An arginine in a helix of the target, a carboxymuconolactone decarboxylase-like domain-containing protein from Desulfovibrionaceae, lay against the light chain of the starting antibody Fv. All structures were computed, and so was every verdict on whether binding rose, fell or held. Residues are numbered sequentially along each chain, not by an antibody scheme.

Target sequence: MDTQRYTRGLSKLREVDGRAGEEVMAALEPVCPDLARYVVEFGFGDIYSRPGLSLREREIATVAALSALGYALPQLKVHVRAALNVGITPAEIMEVIIQMAAYAGFPATINAALAAGEVLADAGLLPTGEEEKPA

Starting design: VH: QVQLQESGPGLVKPSETLSLTCTVSGGSLSGYAWSWIRQPPGKGLEWIGYIYTGEIRRYNPSLKSRVTISVDTSKKQFSLKLSSVTAADTAVYYCARSIAFNISGEGEIWGQGTMVTVSS VL: QSALTQPASVSGSPGQSITISCTGTSSDVGNLKYLSWYQQHPGKAPKFMIYDVDKRASGVSNRFSGSKSGNTASLTISGLQAEDEADYYCSSRNRKGRIAFGGGTKLTVL

That arginine, R19, formed a salt bridge with light-chain D52, while light-chain K33 paired with target D122. On the heavy chain, CDR-H3 reached target R81 and N85, and CDR-H2 lay against target L84, P90 and the loop beginning at G124.

The first step combined heavy-chain Y52V with light-chain K55R. Y52 had packed against target L84, and K55 had grazed target E23. When introduced into this binder, the pair had little predicted effect on binding and was not kept. The pose shifted, V52 made no stable contact, and R55 formed a salt bridge with target E22 while approaching the like charges of R14 and R19. Gains and losses may have cancelled.

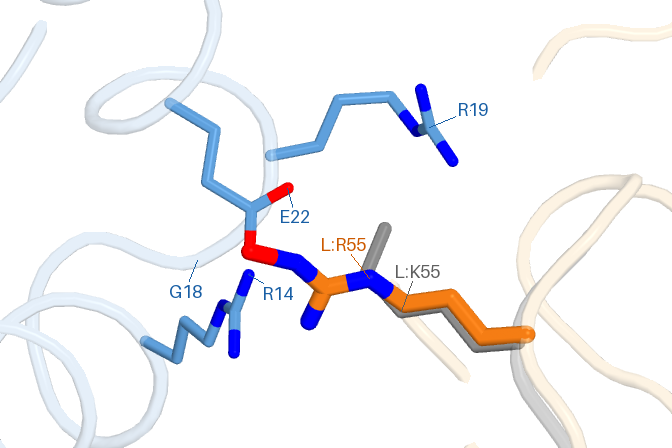
Light-chain K55R near target R14, R19 and E22, with the old binder laid onto the new pose, the old side chain gray, the new one orange and target residues blue. Here and below, any dashes link polar atoms that lie close in one sampled model; the text goes by what most predictions agree on, which may be fewer bonds.

Step 2 paired light-chain K55R with heavy-chain I56V in CDR-H2, where I56 had rested on target P90 and L125. Applied to the starting design, the changes were predicted to favor binding, and both were carried forward. In a shifted pose, R55 again paired with target E22, V56 packed against target T128, and heavy-chain E55 hydrogen-bonded to the backbone of target A91. The smaller valine may have let the loop settle differently, although neither change was tested alone.

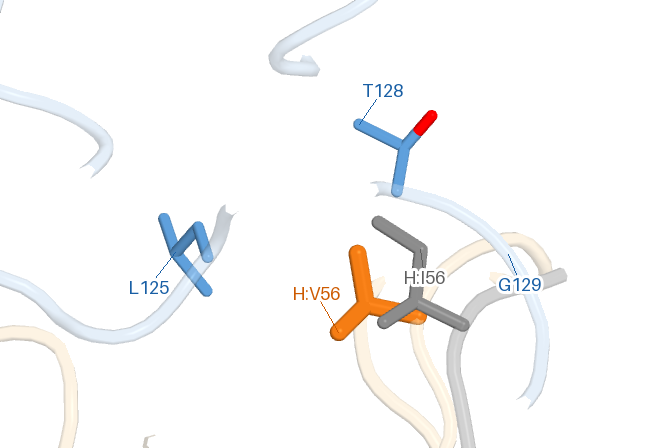
Heavy-chain I56V near target L125, T128 and G129, with the old binder laid onto the new pose.

Step 3 made heavy-chain R58T and light-chain D52E. R58 had hydrogen-bonded to the backbone of target G124 and P127, and D52 to that of R19. The mutant was classified as reducing predicted affinity and was dropped. E52 gained salt bridges with target R19 and R81, but T58 lost touch with the target, and its neighbors lost backbone bonds to G129. Threonine was probably too short to hold that loop.

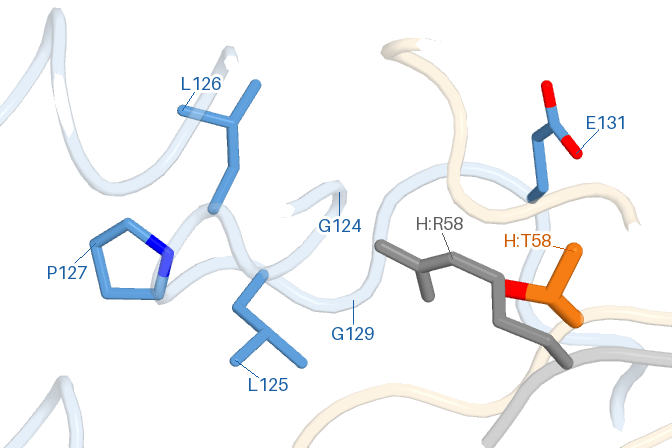
Heavy-chain R58T beside the target loop from G124 to E131.

Step 4 introduced heavy-chain Y52F and I103V. Y52 now lay on target P90 and L125, while I103 in CDR-H3 only brushed N85. Carrying both, the binder was predicted to be much like the best design so far, which was retained. F52 packed against target L84 and L125, and V103 made no lasting contact. The tyrosine hydroxyl appeared dispensable on this nonpolar patch.

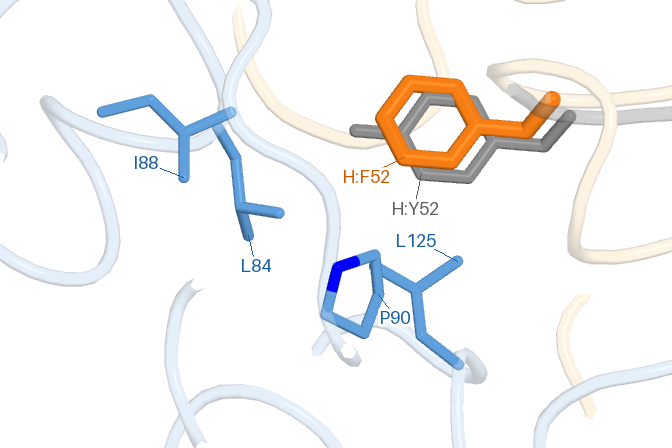
Heavy-chain Y52F among target L84, I88, P90 and L125.

Step 5 tested heavy-chain I99Q, at a CDR-H3 position with no stable target contact. The variant behaved as an improved binder in the model and was adopted. Q99 hydrogen-bonded to the backbone of target N85, and heavy-chain R58 gained a bond to that of L126. The amide probably helped by offering a polar partner that isoleucine could not.

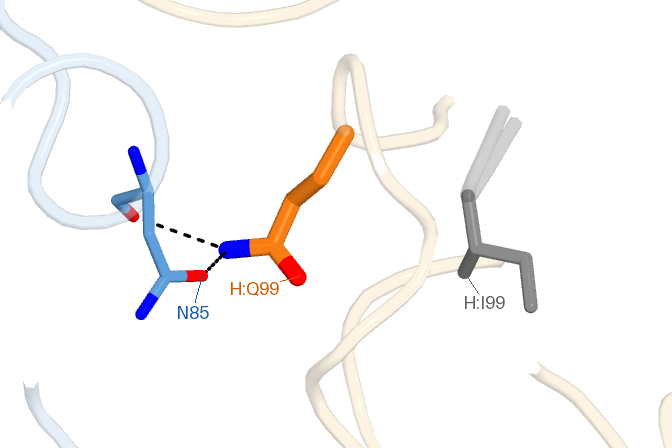
Heavy-chain I99Q next to target N85.

Step 6 combined heavy-chain R58Y with light-chain K33E. R58 had bonded to the backbone of target G124, L126 and P127, and K33 had paired with target D122, close to R81. Together, the changes were predicted to impair binding severely and were discarded. No reliable pose emerged, so new contacts could not be assigned. Losing the arginine's hydrogen bonds and placing an acid near D122 were both plausible causes.

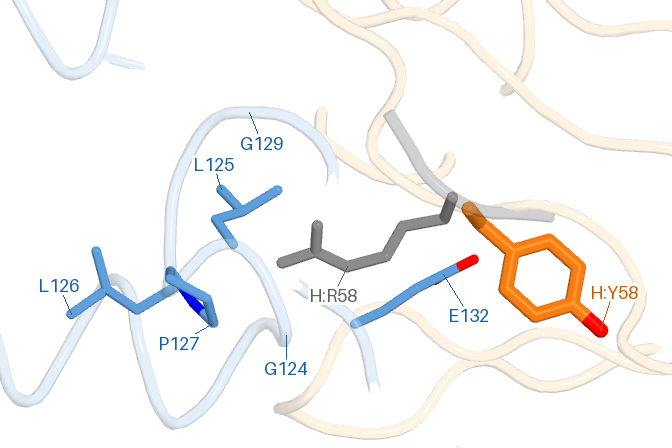
Heavy-chain R58Y near target G124, L126 and P127, with the variant laid onto the earlier design's pose.

Step 7 took heavy-chain R58Y, at the same loop contact, with heavy-chain I103T, where isoleucine had packed against target G18 and N85. Applied to the best design so far, the pair strongly disfavored predicted binding and was rejected. T103 kept those contacts, whereas Y58 held none, and heavy-chain E55 lost its bonds to target T89 and A91. Suspicion therefore fell on position 58, where a ring could hardly replace the hydrogen-bond donors of arginine.

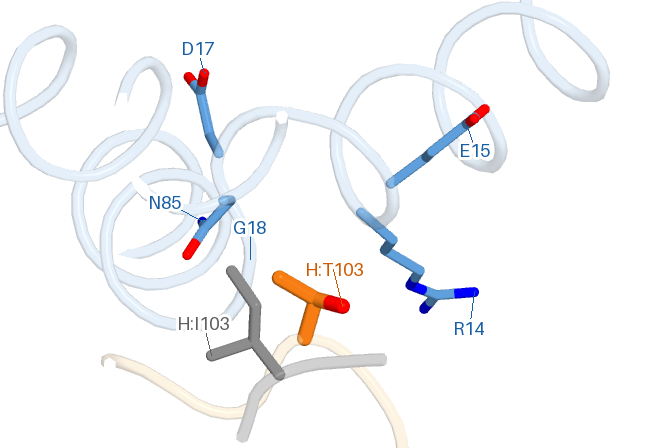
Heavy-chain I103T near target E15, G18 and N85.

Step 8 made heavy-chain S30G in CDR-H1, where the serine had no persistent target contact. The change was classed as neutral for predicted affinity and was not retained. G30 also stayed clear of the target, which likely explained the indifference.

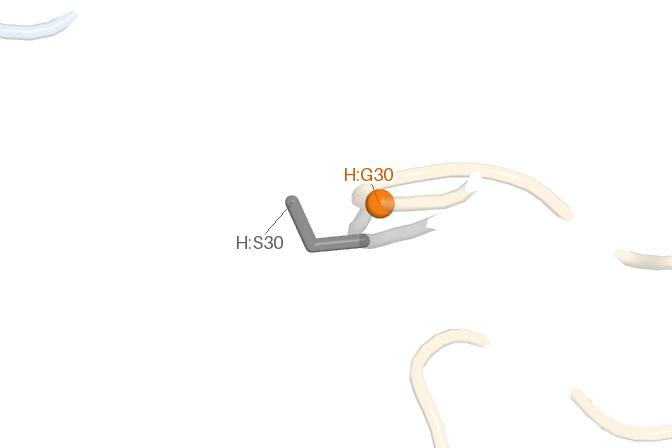
Heavy-chain S30G, with no target residue close enough to be drawn.

Step 9 joined heavy-chain S30G to heavy-chain T53Q in CDR-H2, where T53 had packed against target T89. Carrying these changes, the binder was predicted to be stronger, and it became the best design so far. Q53 hydrogen-bonded to the backbone of target L84 and I88 and packed against G87 and T89, while G30 only skimmed G87. Since S30G alone had been neutral, the gain probably came from glutamine reaching backbone groups beyond the range of threonine.

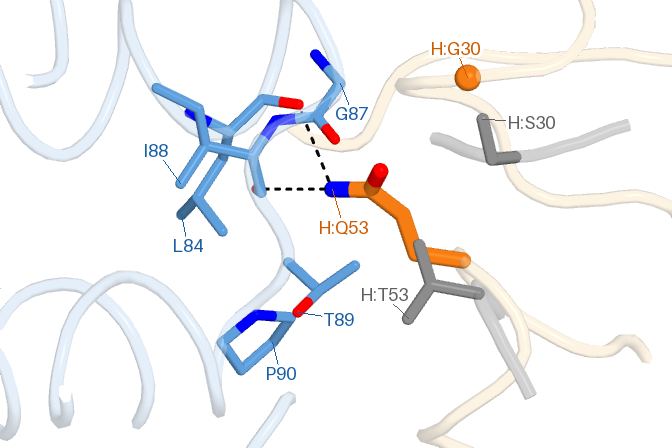
Heavy-chain T53Q and S30G near target L84, G87, I88 and T89.

Step 10 introduced heavy-chain Q99G and light-chain R55K. By then Q99 only grazed target N85, while R55 lay against target R19 and paired with E22. The variant behaved as a badly compromised binder in the model and was set aside. G99 made no stable contact, K55 lost the salt bridge, and heavy-chain F101 lost its backbone bond to N85. A more flexible CDR-H3, the shorter reach of lysine, or both may have been responsible.

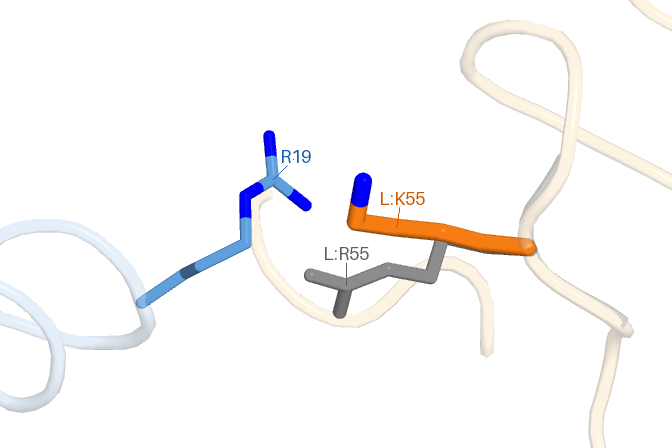
Light-chain R55K beside target R19, with the old binder laid onto the new pose.

Step 11 tested heavy-chain A100S in CDR-H3, where alanine had lightly touched target N85 and L125. This change was predicted to impair binding greatly and was not kept. S100 made no steady contact, heavy-chain F101 lost its bond to N85, and heavy-chain I103 left target E15. The hydroxyl may have disturbed the loop, though the contacts did not fully explain so large a loss.

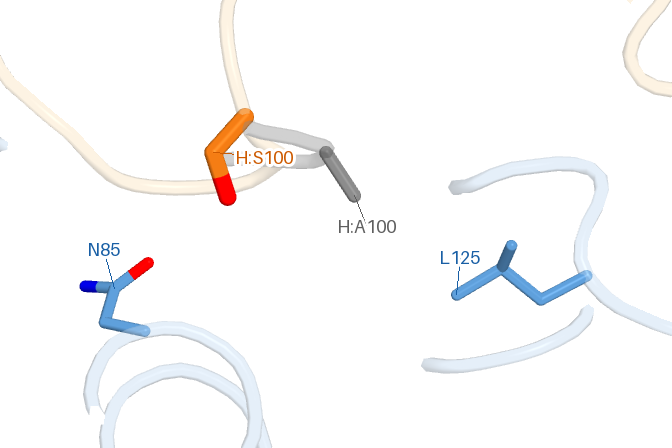
Heavy-chain A100S near target N85 and L125.

Step 12 combined heavy-chain Y52I with light-chain G97H in CDR-L3. Y52 had packed against target P90 and L125, and G97 had just reached target A123 and G124. Applied to the best design so far, the pair sharply disfavored computed binding and was dropped. I52 kept only L125, H97 pressed against A123 and G124, and heavy-chain Q53 lost its bond to target I88. Since valine at position 52 had been tolerated in step 1, crowding by histidine was plausible, but the changes were not separated.

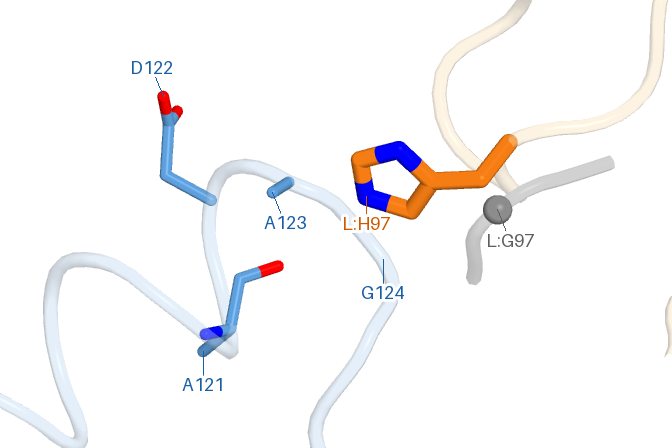
Light-chain G97H beside target A121, D122, A123 and G124.

Step 13 made heavy-chain Y59E and I103D. Y59 had rested on target E130, and I103 on E15, G18 and N85. The mutant was classified as lowering predicted affinity and was discarded. D103 hydrogen-bonded to target N85 and packed against R81, but E59 sat near the like charge of E130. That repulsion, or the lost nonpolar packing, may have outweighed the new bonds.

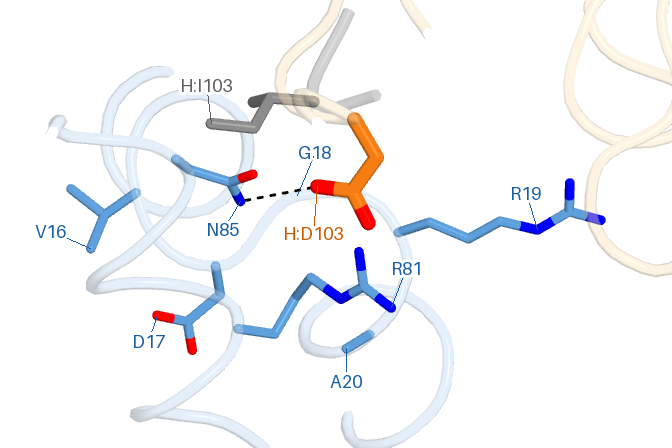
Heavy-chain I103D near target G18, R19, R81 and N85.

Step 14 introduced heavy-chain R57I and N102P. R57 had made a backbone-to-backbone bond with target G129 and packed against E130, while N102 no longer held any stable contact. Carrying both, the binder was expected to be stronger, and the changes were adopted. I57 preserved the same interactions and P102 added none, so contacts did not explain the gain. A branched residue and a proline may have stiffened their loops.

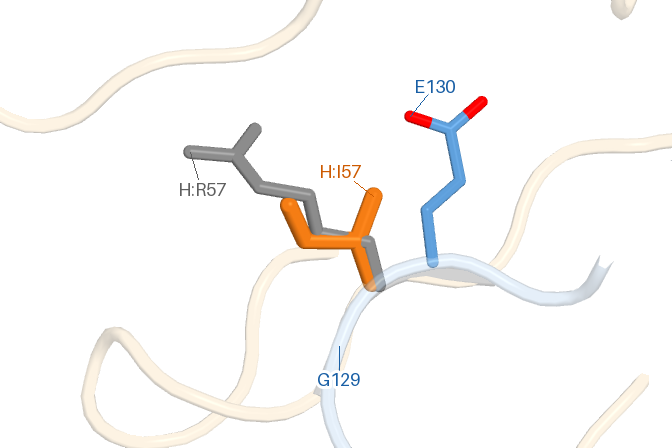
Heavy-chain R57I beside target G129 and E130.

Step 15 paired heavy-chain Y52F with light-chain D54S in CDR-L2. Y52 still lay on target P90 and L125, and D54 had formed a salt bridge with target R19. The variant behaved as a poorer binder in the model and was rejected. F52 kept its packing and added target L84, whereas S54 scarcely reached R19. As Y52F had been tolerated in step 4, the missing charge was the likelier cause.

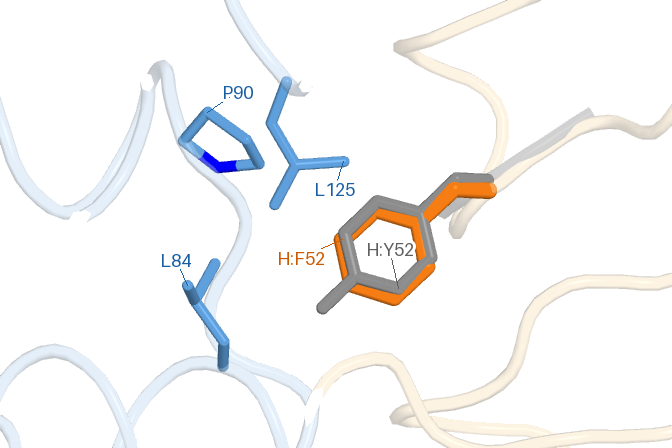
Heavy-chain Y52F against target L84, P90 and L125.

Step 16 made heavy-chain F101W and I103K. F101 had packed against target R81, L84 and A123 and bonded through its backbone to N85, while I103 had lain on E15 and G18. When introduced, the pair was predicted to impair binding heavily and was not kept. W101 retained only A123, K103 moved to N85, and heavy-chain Q53 lost its backbone partners. The larger ring may have fitted poorly, although the lysine could also have contributed.

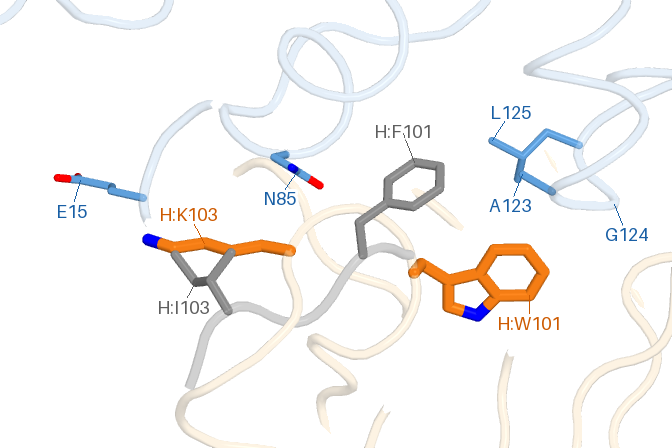
Heavy-chain F101W and I103K near target E15, N85, A123 and L125, with the old binder laid onto the new pose.

The best design overall came from step 14, carrying heavy-chain S30G, T53Q, I56V, R57I, I99Q and N102P and light-chain K55R. Its predicted binding was far better than that of the start, and its interface was modelled with confidence.

Final design: VH: QVQLQESGPGLVKPSETLSLTCTVSGGSLGGYAWSWIRQPPGKGLEWIGYIYQGEVIRYNPSLKSRVTISVDTSKKQFSLKLSSVTAADTAVYYCARSQAFPISGEGEIWGQGTMVTVSS VL: QSALTQPASVSGSPGQSITISCTGTSSDVGNLKYLSWYQQHPGKAPKFMIYDVDRRASGVSNRFSGSKSGNTASLTISGLQAEDEADYYCSSRNRKGRIAFGGGTKLTVL

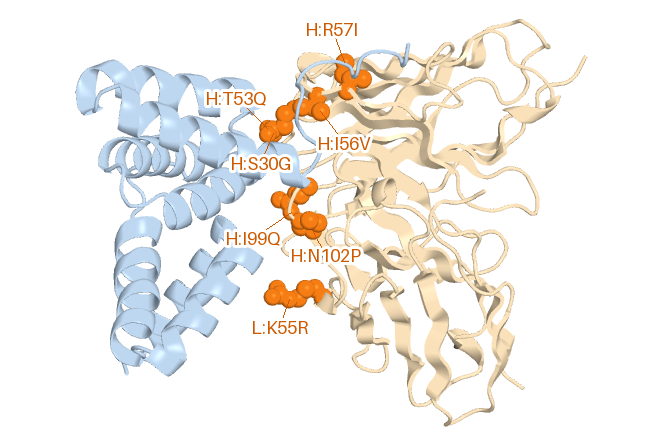
The whole final complex, with the target pale blue, the binder pale orange and the side chains that differ from the start as orange spheres.

Overall, the predictions favored long polar side chains that reached the target's backbone: heavy-chain R58 along the loop from G124 to G129, and heavy-chain Q53 at L84 and I88. Glutamine was also preferred at heavy-chain 99, near target N85. Nonpolar packing came from heavy-chain tyrosine or phenylalanine at 52 and valine at 56, around target L125, and from F101 against target R81, L84 and A123. On the light chain, the favored design matched charges, with D54 at target R19, R55 at E22, and K33 and R95 at D122.

The predictions disfavored serine at heavy-chain 100. They also went against variants that replaced heavy-chain R58, enlarged heavy-chain F101 or light-chain G97, charged heavy-chain 103, removed the light-chain salt bridges, or set an acid beside target D122 or E130, although each of those changes was tested only alongside another.